Student: What is the target, and where does the binder sit?

Tutor: It is the CRISPR-associated endoribonuclease Cas2 from Actinomycetes, or one domain of it. A 94-residue minibinder lays two helices across its strands and neighbouring loops. All structures and binding outcomes here are computational estimates, not measurements.

Student: The target sequence is: MYTILVYDTATERNAAVLRTCRKYLRHQQRSVFEGELSTAQMHRLRTELEQRIDRAYDHILVYTFPPGTDPRRQSWGRPDDQPHDIL

The binder starts as: MKKRKLTKKDKERFLNIMAPLIELAAEYEMKGKPYAKPIIAVAFDILARRTNLSEEKLKALREKVESVDFKDKEAFRKAAKEALKELEEELKKQ

Co-folded model of the target and the binder:
């Protein structure tokens, strides 16, 4: 399933997050990754990222592209409920 | 609905996310992959969720980007640049 991942993490964690995402996805630019993921790969990526981020501060948006439908969004880490956050 | 103020850093972060997404859409259109429009939808979903831009303004910006032949890379880059410039100006009004 085609996937886009965008992250907004603290500077000290950026390198670890980038390295983790590169195991599964292609780095587009800056904090944007994209590629094809299976359900198992998606679960594994999420588990690894959750071990490296601060769930109170770091925010990750994941968009998946099911055939014949609009993109679906998930938020990993900090919940998507603050109006001041980019993500 | 509550008006939201964006700092200069917030605006820079938006541009740092929007520009790569627009470039990615153009790349996939050039490759003949059907992701260009869905990726643009992602960019505007982020804008709709993270800014106080009106639905009308967001639609106008999106139509401006999508009205260009994505295979004409130079025309698409120009339209994207103009849309990002308009976005920056609209965010200053917030």

Each round alters the best design so far, the template. What comes of the binder substitutions Asn16Gln and Pro20Ala?

Tutor: The pair is predicted to be advantageous and is carried forward. Both first-helix positions keep their contacts: Gln16 hydrogen-bonds to target Arg30, and Ala20 rests against target Gln29 and Val32. Removing proline may steady the helix, but the two effects are not separated.

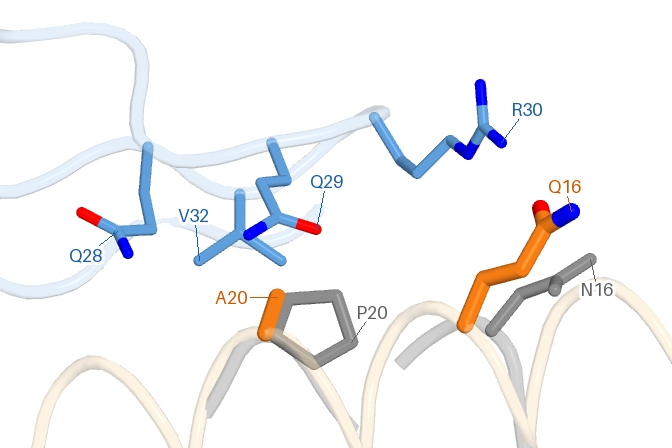
Pro20Ala and Asn16Gln near target Gln29, Arg30 and Val32, with old side chains gray, new ones orange and target residues blue. Each close-up shows one of several predicted models, with close polar atoms joined by dashes; a bond that most other predictions lack is treated as absent in the text.

Student: What about Tyr35Val, in the second helix?

Tutor: It is predicted to be damaging, so the template stands. The binder's ring lies against target Tyr2, which the shorter valine hardly reaches, suggesting that this contact matters.

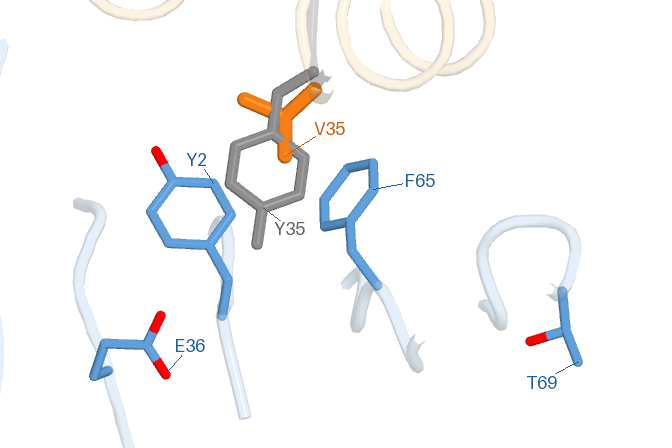
Tyr35Val beside target Tyr2, Glu36 and Phe65.

Student: And Gln16Gly with Asp45Arg?

Tutor: Predicted to be severely damaging, they leave no reliable binding arrangement. In the template, Gln16 meets target Arg30, while second-helix Asp45 hydrogen-bonds to target Tyr63 and forms a salt bridge with target Arg73. Arginine there might repel Arg73, though this round cannot divide the blame.

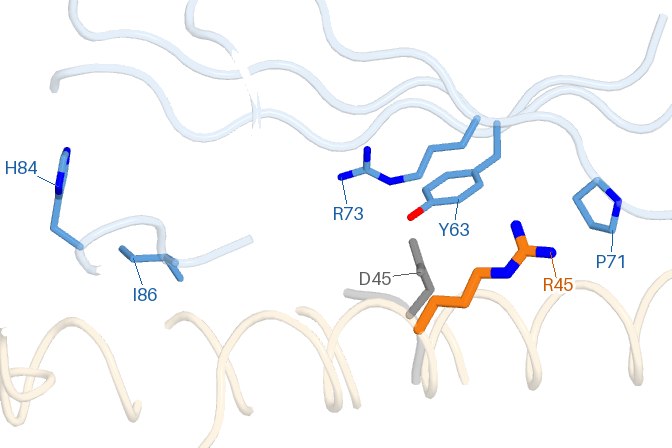
Asp45Arg near target Tyr63 and Arg73.

Student: How do Arg13Asn and Val42Tyr fare?

Tutor: They are predicted to be very damaging, and the binder's placement becomes uncertain. Asparagine lacks the charge that pairs binder Arg13 with target Asp8. Tyrosine may overcrowd the spot where binder Val42 nestles among target Tyr63, Phe65 and Pro71. Either could be responsible.

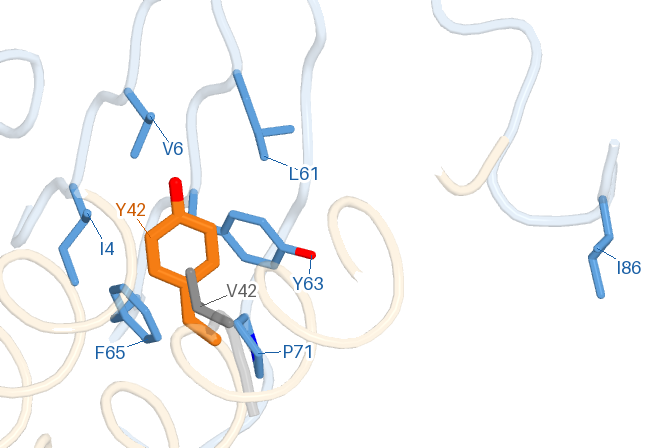
Val42Tyr among target Tyr63, Phe65 and Pro71.

Student: What does Asp45Ser do alone?

Tutor: It is predicted to be severely damaging, with no dependable complex. Serine is shorter and uncharged, so the aspartate's bonds to target Tyr63 and Arg73 probably help anchor the binder.

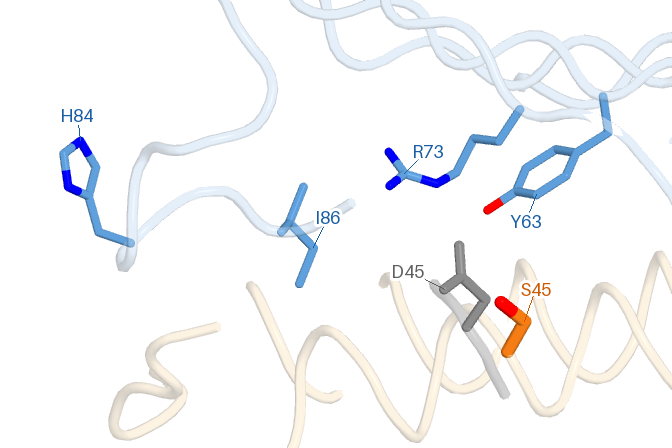
Asp45Ser near target Tyr63 and Arg73.

Student: What about Lys2Trp with Phe14Leu?

Tutor: This pair is predicted to be advantageous and enters the template. Trp2, in a binder loop, only grazes target Asp80, whereas lysine has no lasting contact. Neither residue at binder position 14 steadily touches the target in this comparison, so the contacts do not explain the gain.

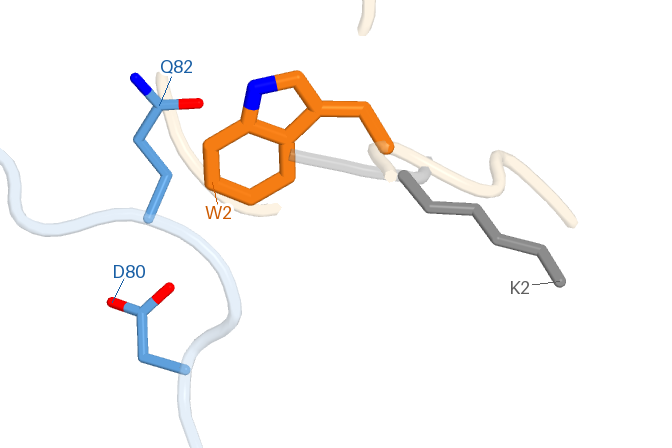
Lys2Trp near target Asp80 and Gln82.

Student: And Gln16Leu with Tyr35Arg?

Tutor: Together they are predicted to be highly damaging. Yet Leu16 settles against target Arg30, which glutamine only brushes in this template, and Arg35 keeps the contact with target Tyr2 while adding a salt bridge to Glu36. Losing the aromatic ring may outweigh those gains, but neither substitution is isolated.

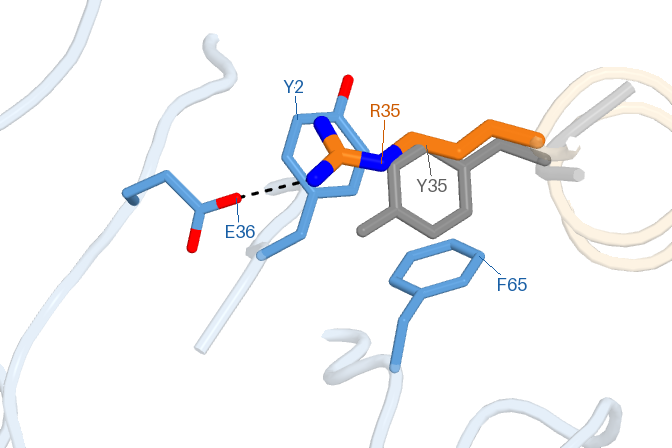
Tyr35Arg beside target Tyr2, Glu36 and Phe65.

Student: What happens with Gln16Asn, restoring the starting residue?

Tutor: The reversal is predicted to be damaging. Asparagine lies against target Arg30, where glutamine makes only glancing contact, so the contacts offer no clear reason.

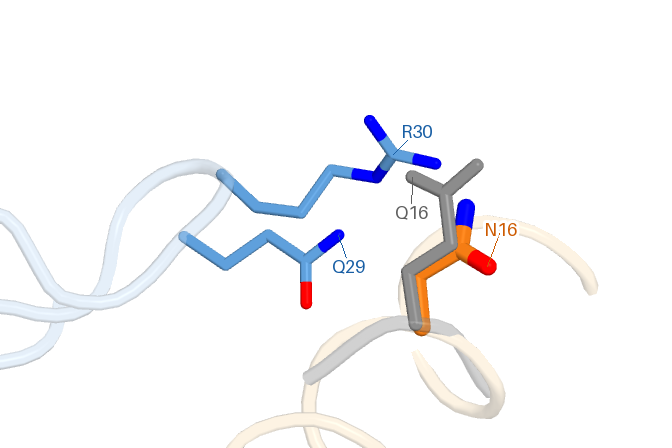
Gln16Asn near target Gln29 and Arg30.

Student: And Pro38Gly, in the second helix?

Tutor: That is predicted to be strongly advantageous, and it joins the template. Proline presses against target Phe65 and Pro71, while glycine scarcely touches them. Removing the rigid ring may let the helix settle more comfortably, even with less local contact.

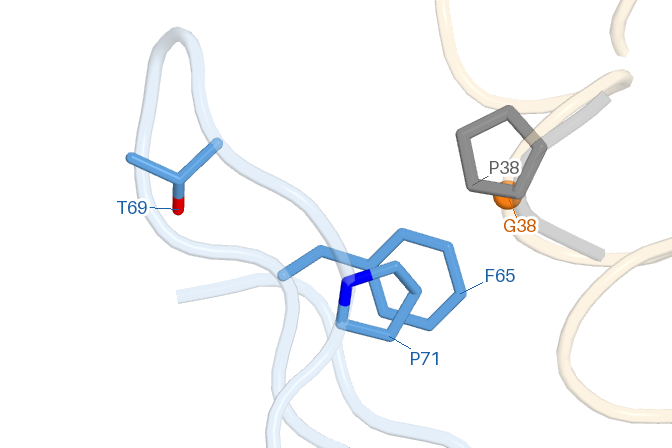
Pro38Gly near target Phe65, Thr69 and Pro71.

Student: How about Trp2Lys with Tyr28Leu?

Tutor: The combination is predicted to be damaging. Binder Tyr28, in the first helix, lies against target Tyr2 and Glu34 and hydrogen-bonds to Arg26 and Glu34. Leucine, lacking a hydroxyl, keeps only Tyr2. That is a plausible cause, although binder position 2 also loses its light touch on target Asp80.

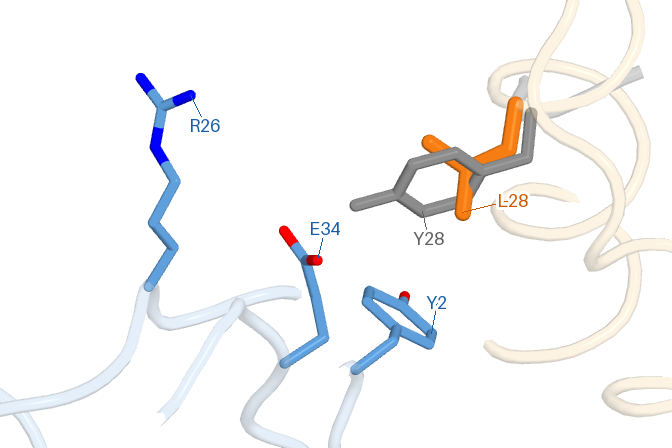
Tyr28Leu beside target Tyr2, Arg26 and Glu34.

Student: What does Arg49Gln do?

Tutor: It is predicted to be tolerated, with little change, so the template keeps arginine. Glutamine still leans on target Arg73 from the second helix but loses the salt bridge to target Asp80. Relief from repulsion by Arg73 may offset that loss.

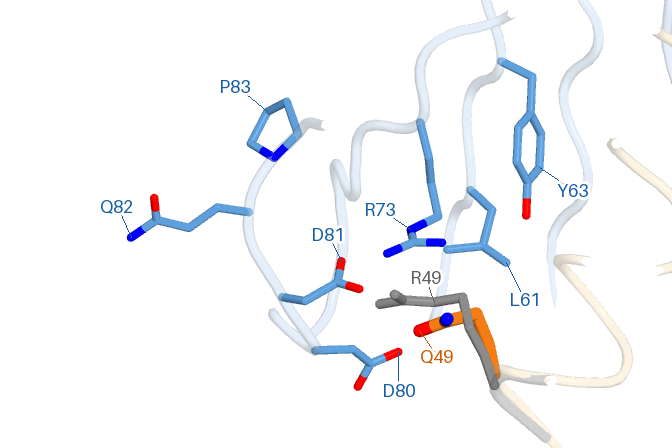
Arg49Gln near target Arg73 and Asp80.

Student: And Tyr28Pro?

Tutor: Proline here is predicted to be damaging. The tyrosine's contacts with target Tyr2, Arg26 and Glu34 vanish, and a new salt bridge from binder Glu27 to target Arg26 apparently cannot compensate. Proline may also distort the helix.

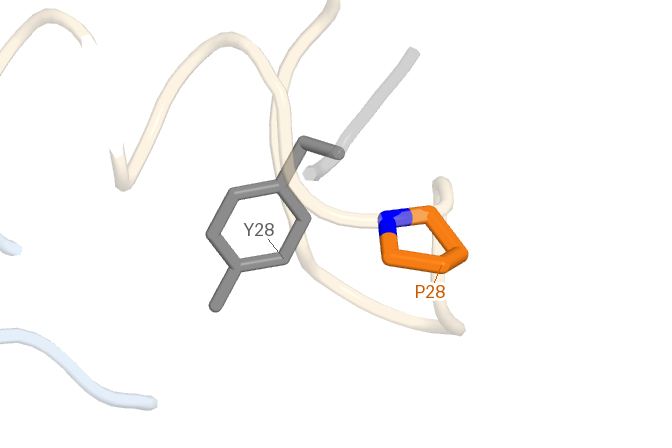
Tyr28Pro, with the old binder laid onto the new pose and no target residue close enough to draw.

Student: What follows from Trp2Lys with Ile46Phe?

Tutor: They are predicted to be very damaging. Lys2 again loses touch with target Asp80. In the second helix, Phe46 meets target Val6 and Leu61 instead of isoleucine's partner, Tyr63, while binder Ile17 loses target Val32. The larger ring may disturb the fit, though its share is uncertain.

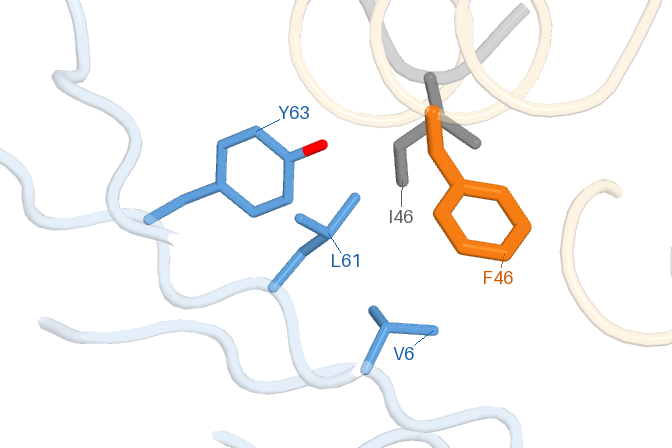
Ile46Phe among target Val6, Leu61 and Tyr63.

Student: And Leu24Ser with Arg50Tyr?

Tutor: This round is predicted to be highly damaging. Binder Leu24 sits against target Gln28 and Glu34, which serine hardly reaches. Tyr50 hydrogen-bonds to target His59, which arginine only skims, and meets Leu61. Lost first-helix packing may outweigh these additions, or the tyrosine may itself fit poorly.

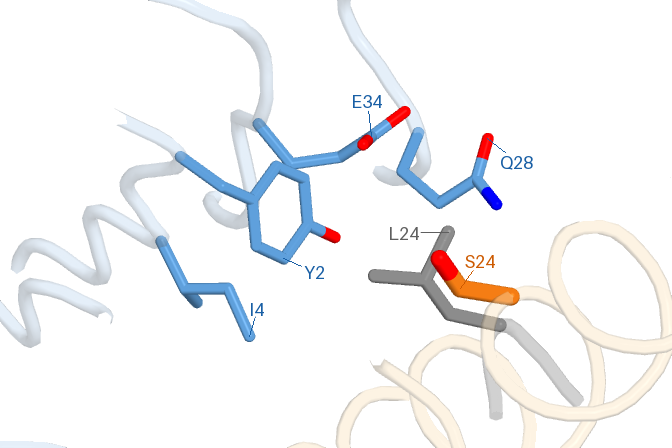
Leu24Ser near target Tyr2, Gln28 and Glu34.

Student: What about Arg13Tyr with Leu24Ile?

Tutor: These first-helix substitutions are predicted to be damaging together. Tyr13 trades the salt bridge to target Asp8 for contact with Arg30 and hydrogen bonds to Ser31 and the Tyr7 backbone. Ile24 keeps leucine's partners, target Gln28 and Glu34. The lost charge or isoleucine's different branching could be the cost.

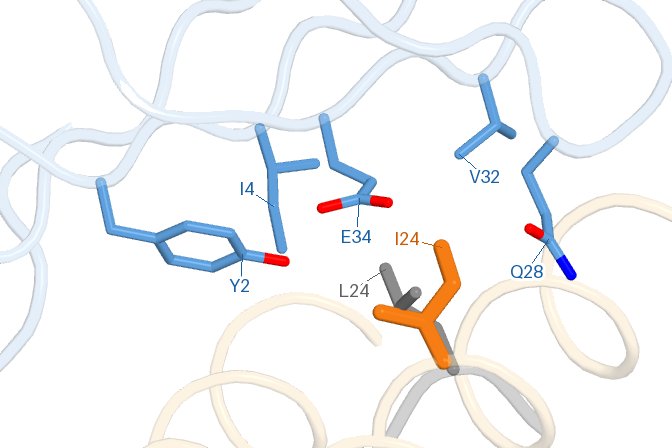
Leu24Ile near target Gln28 and Glu34.

Student: How does Gln16Gly fare alone?

Tutor: It is predicted to be tolerated, about level with the template, which keeps Gln16. The hydrogen bond to target Arg30 disappears, while binder Glu27 gains target Arg26 and binder Val42 gains target Ile4. That bond seems dispensable, pointing to Asp45Arg as the problem in the earlier pairing, albeit on another template.

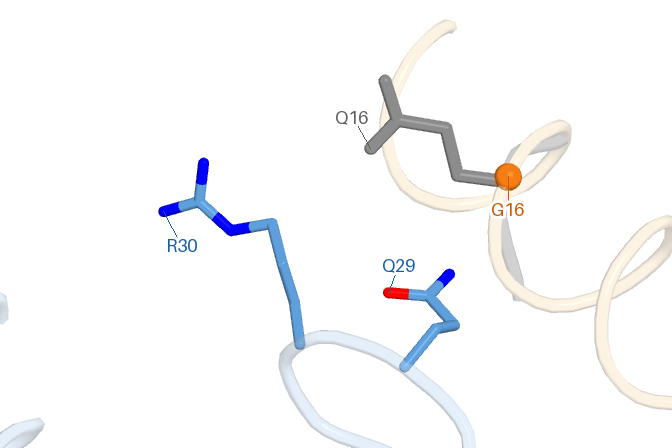
Gln16Gly near target Gln29 and Arg30.

Student: And Tyr35Thr with Asp45Asn?

Tutor: They are predicted to be severely damaging, leaving no trustworthy placement. Threonine lacks the ring and reach with which binder Tyr35 meets target Tyr2, Phe65 and Glu36. Asparagine resembles aspartate but cannot form a salt bridge with target Arg73. Both losses may contribute.

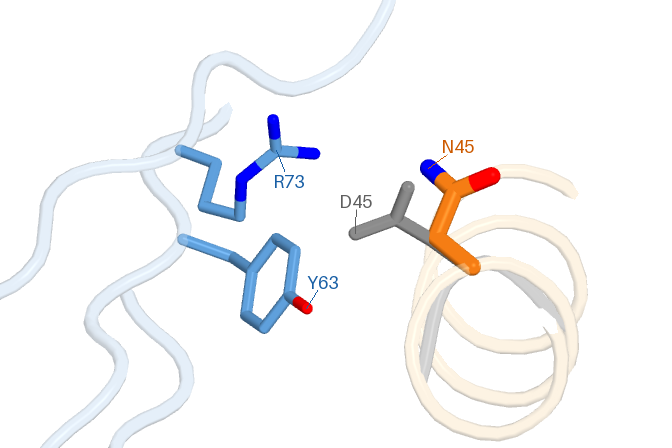
Asp45Asn near target Tyr63 and Arg73, with the variant laid onto the earlier design's pose.

Student: What about Gln16Arg with Val42Leu?

Tutor: The pair is predicted to be very damaging, and no convincing complex emerges. Arg16 could repel glutamine's partner, target Arg30, while leucine, like tyrosine, may be too large for valine's place among target Tyr63, Phe65 and Pro71.

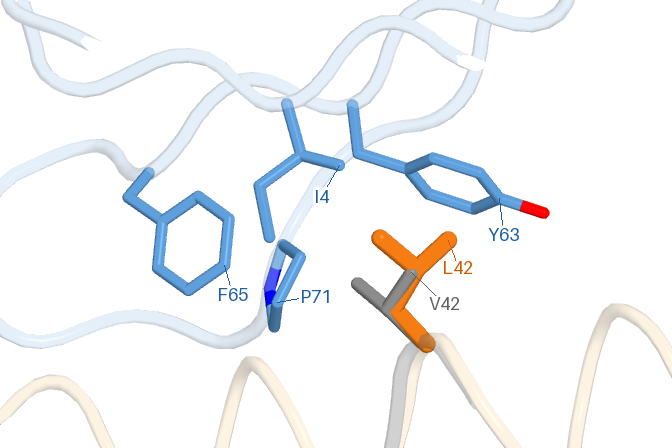
Val42Leu near target Tyr63, Phe65 and Pro71, with the variant laid onto the earlier design's pose.

Student: Which design is best overall?

Tutor: The one carrying Lys2Trp, Phe14Leu, Asn16Gln, Pro20Ala and Pro38Gly, which is predicted to be far better than the start and has a confidently modelled interface.

Its sequence is: MWKRKLTKKDKERLLQIMAALIELAAEYEMKGKPYAKGIIAVAFDILARRTNLSEEKLKALREKVESVDFKDKEAFRKAAKEALKELEEELKKQ

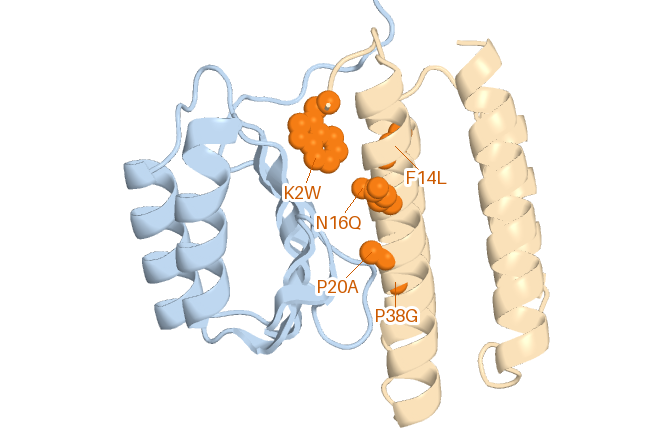
The final complex, with the target pale blue, the binder pale orange and side chains that differ from the start as orange spheres.

Student: So what does this target want from a binder?

Tutor: The predictions favor a hydrophobic face, with binder Ile17, Leu21, Ile39, Val42 and Ile46 covering target Ile4, Val6, Val32, Tyr63 and Phe65, and binder Leu24 alongside. Around it they favor a negative Asp45 facing target Tyr63 and Arg73, and tyrosines at 28 and 35 that meet target Tyr2 and hydrogen-bond to nearby glutamates. Glycine is preferred to proline at 38, while 16 accepts glycine and 49 accepts glutamine.

They argue against removing the charge at 45, replacing either tyrosine, or restoring Asn16. Larger side chains at 42 or 46 and replacements of Arg13 or Leu24 also look unfavorable, though that evidence comes only from paired substitutions.